Substitutions in a minibinder designed against a Bacillales MPN domain

The starting design was an 84-residue minibinder that laid one strand alongside a strand of its target, an MPN domain-containing protein from Bacillales, and set two helices against the adjoining surface. All structures and outcomes here were computed, and none was measured in an assay.

Target sequence: METNKVIISDLLLKEVIEHARIHLPYESCGLLAGTNNKICSFWKLENEVKSENRFFVQKKVVEKTLNKIEERSECVIAIYHSHPTTSAIPSSYDIFSHPDQEVKMVIVSFKLEIPKIKCYNILKSTYFECPIVIETLS

Starting binder sequence: QLSVTFEGDRLIASGSAAAYRFGIAVLIIRPFLSGSGLPSEERLERMYEKQKAVAEETGSEAARELAELIEAKLAEVRERRRRQ

Here is the predicted structure of the unmutated complex.
Amino acid sequence: METNKVIISDLLLKEVIEHARIHLPYESCGLLAGTNNKICSFWKLENEVKSENRFFVQKKVVEKTLNKIEERSECVIAIYHSHPTTSAIPSSYDIFSHPDQEVKMVIVSFKLEIPKIKCYNILKSTYFECPIVIETLS
Amino acid sequence: QLSVTFEGDRLIASGSAAAYRFGIAVLIIRPFLSGSGLPSEERLERMYEKQKAVAEETGSEAARELAELIEAKLAEVRERRRRQ
């Protein structure tokens, strides 16, 4: 059947990890877009306020981002977020509330000194790992 | 405690970053649900059943609102296919 993996360049992966790092101690998120199973672009989403428990984002910012992805003939492959202190494992709420099985979840964890990044397929009530294959392009 | 509200052109989430992430996911889905496209019934049915279950088990208003958006799109997709 279908190969269950995602491909991302080492440069793009580094960009995602650094975006997550500069937002510590706050969680960060963004979109990973591409074609088929290859992630080709990273789109940052920012909380409009500096707060641990209040979050604002304009609908038009998200829509503009989606339009730009579509202009590249890409689609959203994954939604990324970070775990500043917990492991790279989806929370019960992440699994339970994830709206679309065709969109993957990427988590960057800073629980350990060396950040860990994992990708998951999220199903109705469970998840399983989607291996990340790192591609060196330069 | 976990709250996601859509006010005008703004997502407002409070309580935790998990509520914000859910709200972002809803915003990613909304153009897909509100547009003229015809996504597969199977994809929409899966999404609907999941968010309906979340709303029923947790009382989450955000999940209820998402389920309603999906339900409306599913009805539109089914109606348009009948007219084809």

Along the binder's second strand and its flanking loops, Asp9, Leu11, Ala13 and Gly15 made backbone hydrogen bonds with the target's Lys59, Val57, Phe55 and Asn53, respectively. The first helix brought Tyr20, Ile24, Leu27 and Ile28 against a largely hydrophobic surface, while its Arg21 paired with the target's Glu27 and Asp94. The second helix ran past the target's Phe96 and the loop from His98 to Glu102. This design was the initial running best.

Trial 1 made p.Arg43Ile in the binder's second helix. As long as this substitution was included, the binder was predicted to fall far short of the running best. Arg43 had formed salt bridges with the target's Asp100 and Glu102. Isoleucine is short, branched and uncharged, so it could offer those carboxylates no partner. The variant could not be placed on the target with confidence, leaving the lost charge pairing as a plausible explanation. It was discarded.

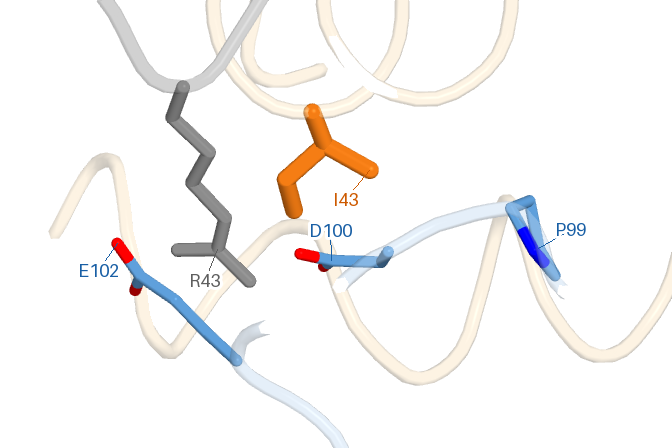
The p.Arg43Ile variant is overlaid on the earlier pose near the target's Pro99, Asp100 and Glu102, with the old side chain gray, the new one orange and target residues blue. These views use one predicted model apiece and draw its polar contacts as dashes; the discussion ignores those that don't recur across predictions.

Trial 2 combined p.Asp9Ile+p.Ile28Tyr, in the loop before the second strand and in the first helix. The pair seemed unfavorable to predicted binding and was dropped. Asp9 had hydrogen-bonded to the target's backbone at Lys59 and Lys60, and Ile28 had nestled against the target's Leu31, Leu66 and Ile79. No reliable binding arrangement emerged. Tyrosine may have been too bulky for that hydrophobic patch, or isoleucine unsuitable in the polar loop, but the effects could not be separated.

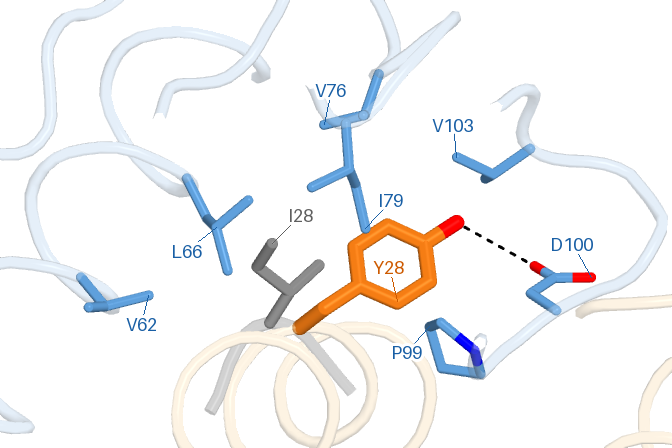
The p.Ile28Tyr substitution is shown among target residues including Val62, Leu66, Val76 and Ile79.

Trial 3 returned to the second helix with p.Arg43Gln. This rendered the binder far less potent in the prediction, and arginine stayed. Glutamine is polar and can donate hydrogen bonds, but it has neither arginine's reach nor its charge, and the variant's position on the target was again uncertain. With isoleucine and glutamine both faring badly, the target's Asp100 and Glu102 appeared to need a positive partner rather than merely a polar one.

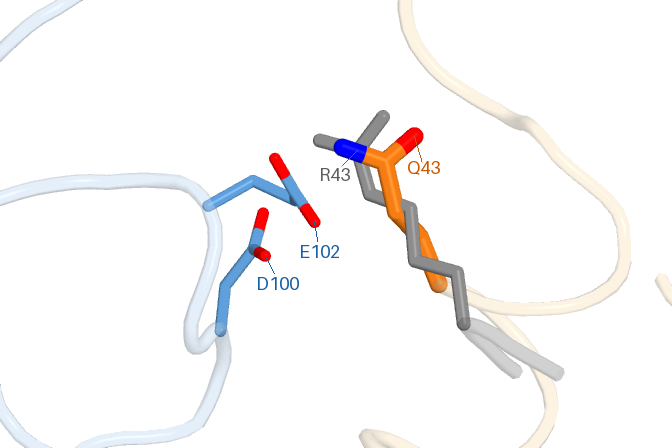
The p.Arg43Gln substitution is shown beside the target's Asp100 and Glu102.

Trial 4 tested p.Asp9Asn in the binder's loop, and its computed effect on binding was neutral. Asparagine, similar in shape but uncharged, preserved the backbone hydrogen bond with the target's Lys59 while giving up the contacts with Lys60. Those contacts and the negative charge therefore seemed dispensable. The running best kept Asp9.

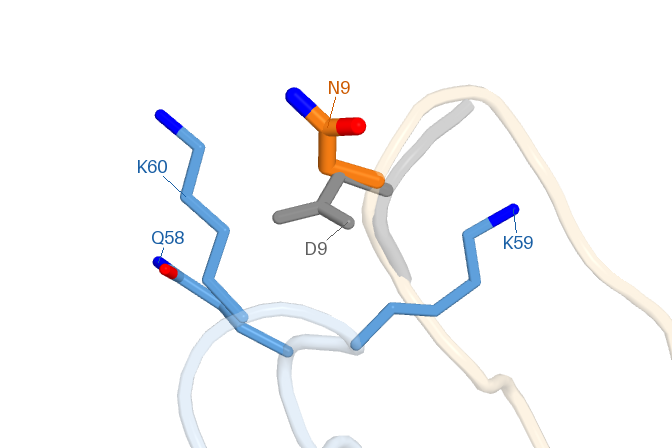
The p.Asp9Asn substitution is shown with the target's Gln58, Lys59 and Lys60.

Trial 5 introduced p.Ser14Pro in the second strand. Grafting it onto the running best left the predicted grip about the same. Both serine and proline only grazed the target's Asn53. Proline lacks a backbone NH and often distorts strands, and the neighboring Ala13 did lose its hydrogen bond and packing with the target's Phe55. A new salt bridge between the binder's Arg46 and the target's Glu102 may have compensated. The substitution was not retained.

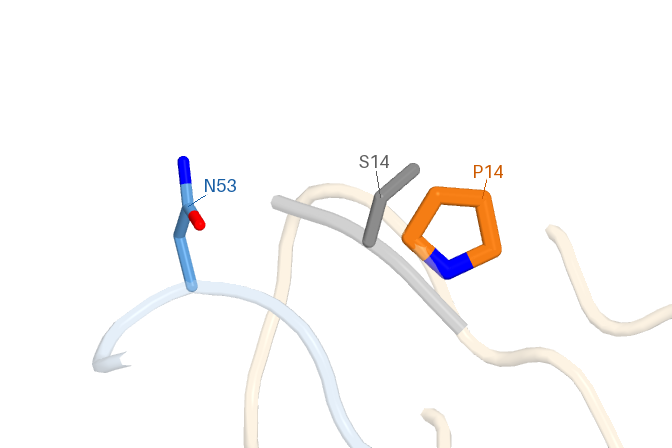
The p.Ser14Pro substitution is shown next to the target's Asn53.

Trial 6 paired p.Ser14Thr+p.Arg21Tyr, in the second strand and first helix. The variant's modelled interaction gained strength over the running best. Threonine, which suits strands, settled against the target's Arg54. At binder position 21, the salt bridges to Glu27 and Asp94 disappeared, and tyrosine instead lay against the target's Ile79, His81, His98 and Met105, hydrogen-bonding to His98. An aromatic ring with a polar tip plausibly suited this mixture of hydrophobic side chains and histidines, although this trial alone could not divide the credit. Both substitutions were carried forward.

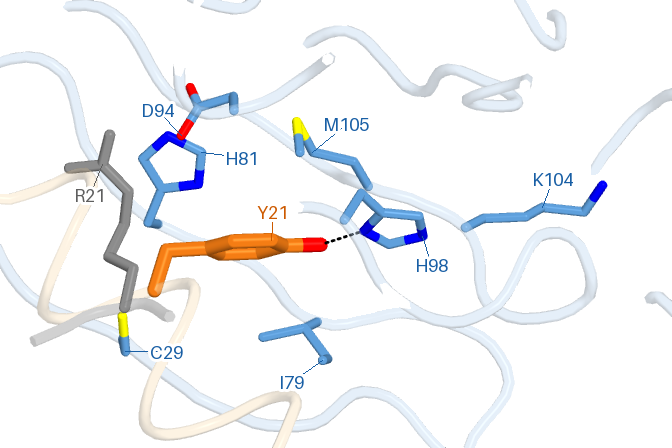
The p.Arg21Tyr substitution is shown among target residues including Ile79, His81, Asp94, His98 and Met105.

Trial 7 made p.Ala17Leu+p.Arg43Ala, one in each helix. With these included, the binder was expected to underperform the running best by a wide margin. Ala17 had sat against the target's Glu27, where leucine might be crowded, and Arg43 had still held its salt bridge to the target's Asp100. The prediction gave no dependable placement. Given the earlier results at position 43, removing arginine could have been enough, so little was learned about leucine. Neither substitution was kept.

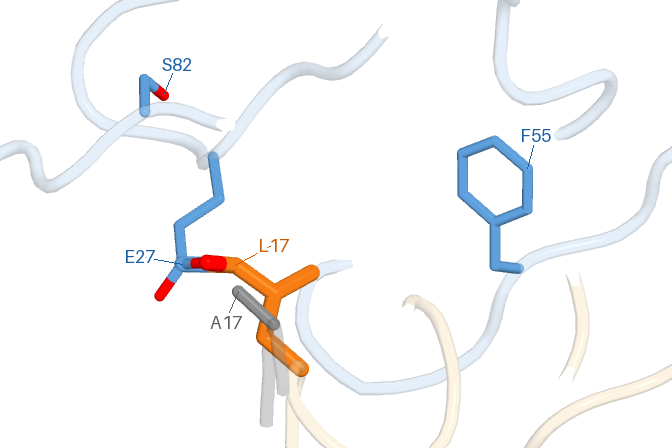
The p.Ala17Leu substitution is shown near the target's Glu27, Phe55 and Ser82.

Trial 8 placed p.Pro31Tyr in the first helix. It appeared favorable to predicted binding and joined the running best. Proline had made only glancing contact with the target's Leu66. Tyrosine reached across that target helix, resting on Leu66 and Asn67 and hydrogen-bonding to Glu70. The gain probably came from covering a surface that proline had left largely unused, though removing a proline may also have relaxed the binder's own helix.

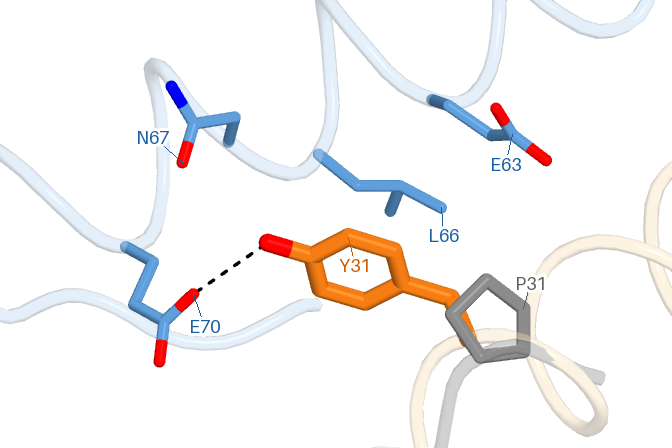
The p.Pro31Tyr substitution is shown against the target's Glu63, Leu66, Asn67 and Glu70.

Trial 9 combined p.Gly23Val+p.Gly35Arg, in the first helix and the loop after it. Together they rendered the binder much less potent in the prediction and were rejected. Neither glycine had touched the target consistently. Valine now met the target's Val57 and arginine formed a salt bridge with its Glu70, while the binder's Leu11 and Ala17 lost their packing on the target's Val57 and Phe55. The new contacts did not explain so large a decline. Glycine can permit close packing or unusual backbone angles, so either substitution might have strained the binder itself.

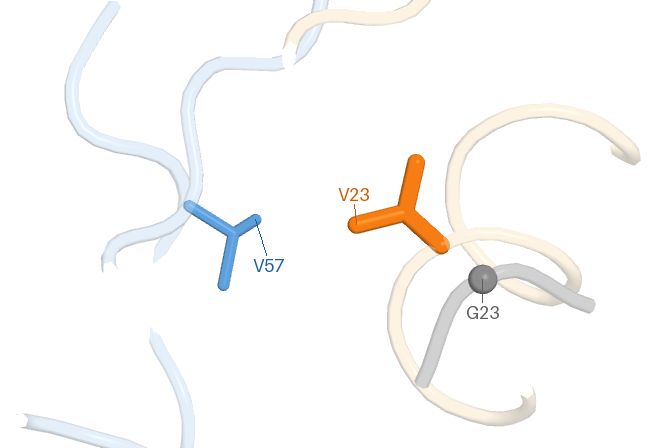
The p.Gly23Val substitution is shown beside the target's Val57.

Trial 10 tested p.Ala25Lys in the first helix. Its computed effect was favorable for binding, and it was carried forward. Alanine had touched the target's Pro99, whereas lysine stretched along Ile79, His98 and Pro99 and hydrogen-bonded to His98. The binder's Tyr21 gave up its contacts with Ile79 and His98, packing instead on the target's Glu27 and Cys29 and hydrogen-bonding to Glu27. Lysine's long hydrocarbon stem and polar end apparently let the two side chains cover more of this site between them.

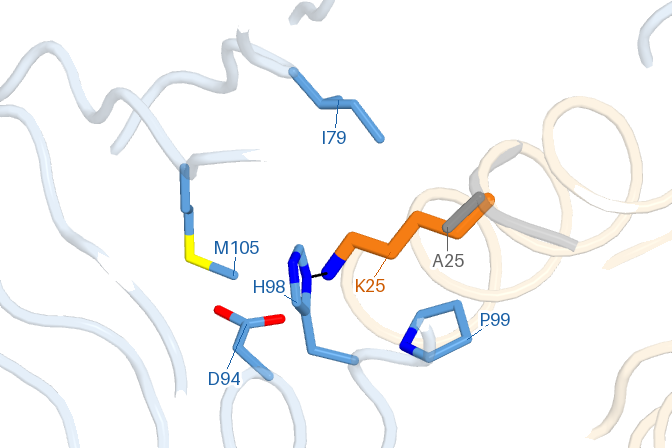
The p.Ala25Lys substitution is shown with the target's Ile79, Asp94, His98, Pro99 and Met105.

Trial 11 made p.Tyr21Arg+p.Gln51Arg, one in each helix. Grafting them onto the running best greatly loosened its predicted grip. Arg21 recovered its salt bridges with the target's Glu27 and Asp94. Gln51 had rested on the target's Pro99 and hydrogen-bonded to the Ser97 backbone, whereas Arg51 bonded to the backbone from Phe96 to His98 without that packing. The binder's Lys25 lost its hydrogen bond to His98, and its Arg10 lost a salt bridge to the target's Glu48. Two more positive charges near Lys25 may have been poorly tolerated, but neither could be blamed individually. Both were discarded.

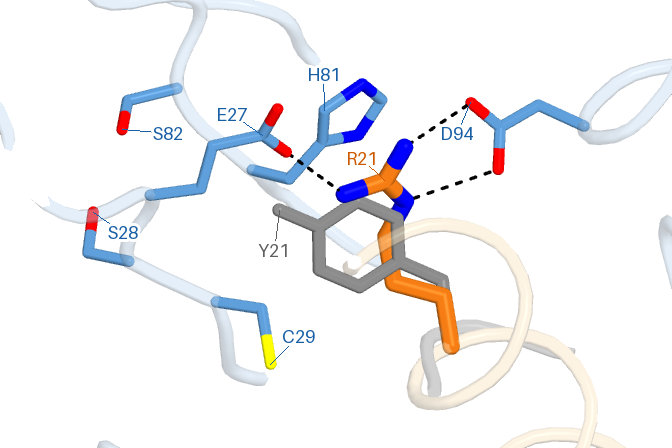
The p.Tyr21Arg substitution is shown among target residues including Glu27, Cys29, His81 and Asp94.

Trial 12 introduced p.Glu57Arg in the second helix. The variant's modelled interaction kept roughly the strength of the running best. Glutamate and arginine both leaned on the target's Phe96, suggesting that the hydrocarbon part of the side chain supplied the contact and the charge mattered little. Glu57 was retained.

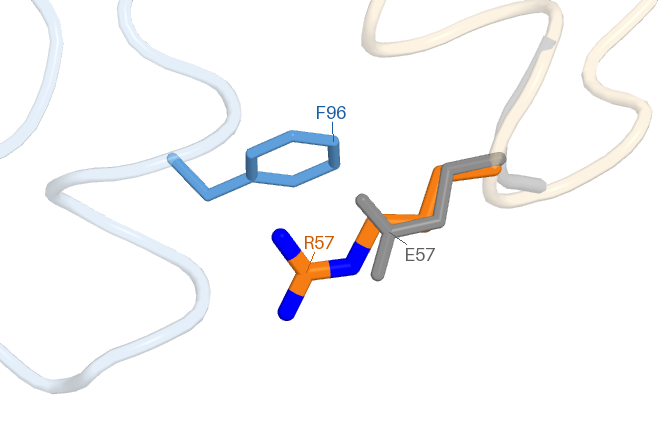
The p.Glu57Arg substitution is shown against the target's Phe96.

Trial 13 made p.Gln51Trp in the same helix. With it included, the binder was predicted to trail the running best badly, and glutamine stayed. Tryptophan still touched the target's Pro99, but its hydrogen bond went to the backbone of Pro99 instead of Ser97. The binder's Phe22, Lys25 and Arg10 lost contacts with the target's Ser97, Ile79 and Glu48, respectively. The large ring probably disturbed the surrounding fit, a reading also consistent with the poor showing of the Arg51 variant.

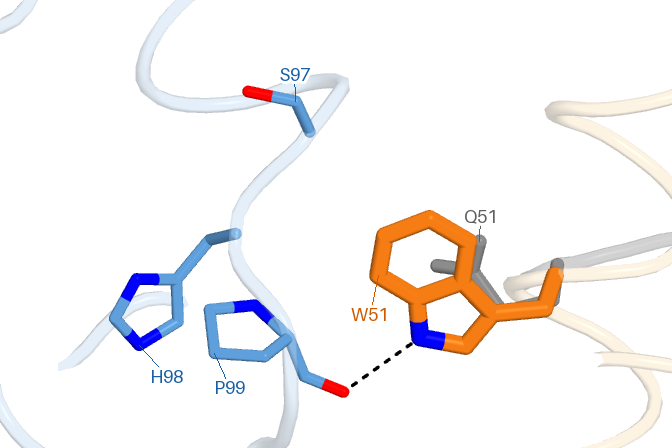
The p.Gln51Trp substitution is shown beside the target's Ser97, His98 and Pro99.

Trial 14 tested p.Arg46His, also in the second helix. It seemed inconsequential for predicted binding and was not adopted. Arginine had just brushed the target's Gln101, whereas histidine hydrogen-bonded to it and packed against both Gln101 and Lys124. Meanwhile the binder's Lys50 lost its packing on the target's Phe96. The changes may have cancelled, or these peripheral contacts may simply have contributed little.

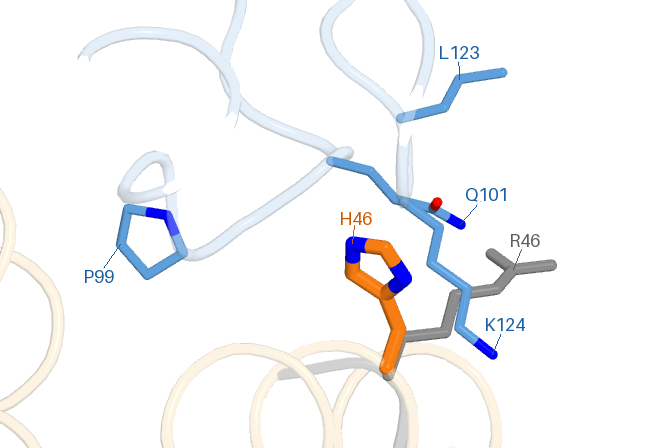
The p.Arg46His substitution is shown with the target's Pro99, Gln101, Leu123 and Lys124.

Trial 15 paired p.Ala13Gly+p.Tyr31Phe, in the second strand and first helix. They rendered the binder less potent in the prediction and were dropped. Gly13 kept the backbone hydrogen bond with the target's Phe55 but lacked the methyl group that had packed against it. Phe31 still covered the target's Leu66 and Asn67 but, without a hydroxyl, could not hydrogen-bond to Glu70. Either loss, or glycine's added flexibility in a strand, could have been responsible.

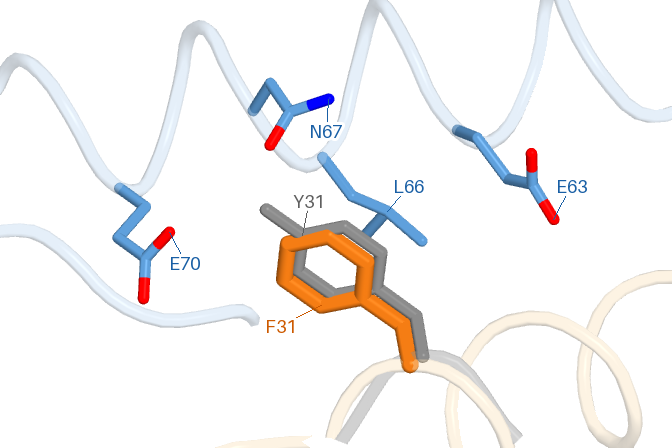
The p.Tyr31Phe substitution is shown against the target's Glu63, Leu66, Asn67 and Glu70.

Trial 16 made p.Thr14Ser, restoring the original strand residue. Its computed effect was neutral, and threonine remained. In this design both side chains only skimmed the target's Asn53 and Arg54. This suggested that Tyr21 had supplied most of the gain in trial 6, although the binder had changed since then.

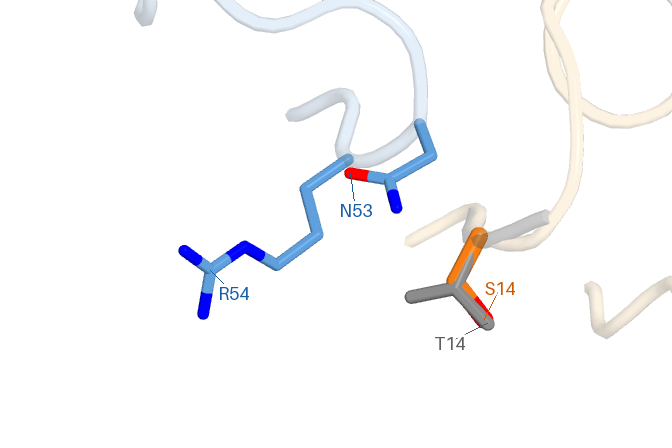
The p.Thr14Ser substitution is shown near the target's Asn53 and Arg54.

The overall best was the design from trial 10, carrying p.Ser14Thr+p.Arg21Tyr+p.Ala25Lys+p.Pro31Tyr. It was predicted to bind far better than the starting design, with a confidently modelled interface.

Final binder sequence: QLSVTFEGDRLIATGSAAAYYFGIKVLIIRYFLSGSGLPSEERLERMYEKQKAVAEETGSEAARELAELIEAKLAEVRERRRRQ

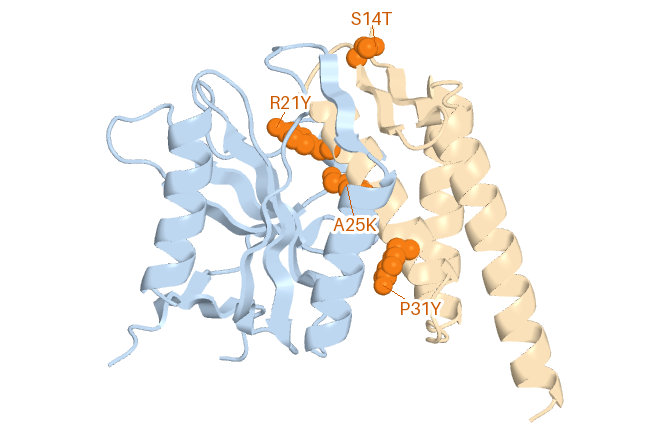
The whole final complex is shown with the target pale blue, the binder pale orange and the side chains that differ from the start as orange spheres.

Taken together, the predictions favored a binder that paired its strand with the target's Asn53 to Lys59 segment and kept hydrophobic side chains, such as Tyr20 and Ile28, against the neighboring surface, though these features were not tested cleanly. They favored arginine at binder position 43, facing the target's Asp100 and Glu102, and a compact polar glutamine at 51, beside the target's Ser97 and Pro99. On the first helix they favored tyrosine at 21 near the target's Glu27 and His81, lysine at 25 reaching its His98, and tyrosine at 31 spanning its Leu66 to Glu70.

Binder positions 9, 14, 46 and 57 tolerated the single substitutions tried. The predictions argued most clearly against an uncharged residue at 43 and a bulky ring at 51. Paired substitutions also urged caution over replacing Gly23 and Gly35, enlarging Ile28, or trimming Ala13 and Tyr31. Extra salt bridges were no guarantee of better predicted binding, and the favored side chains generally combined close packing with a well-placed polar tip.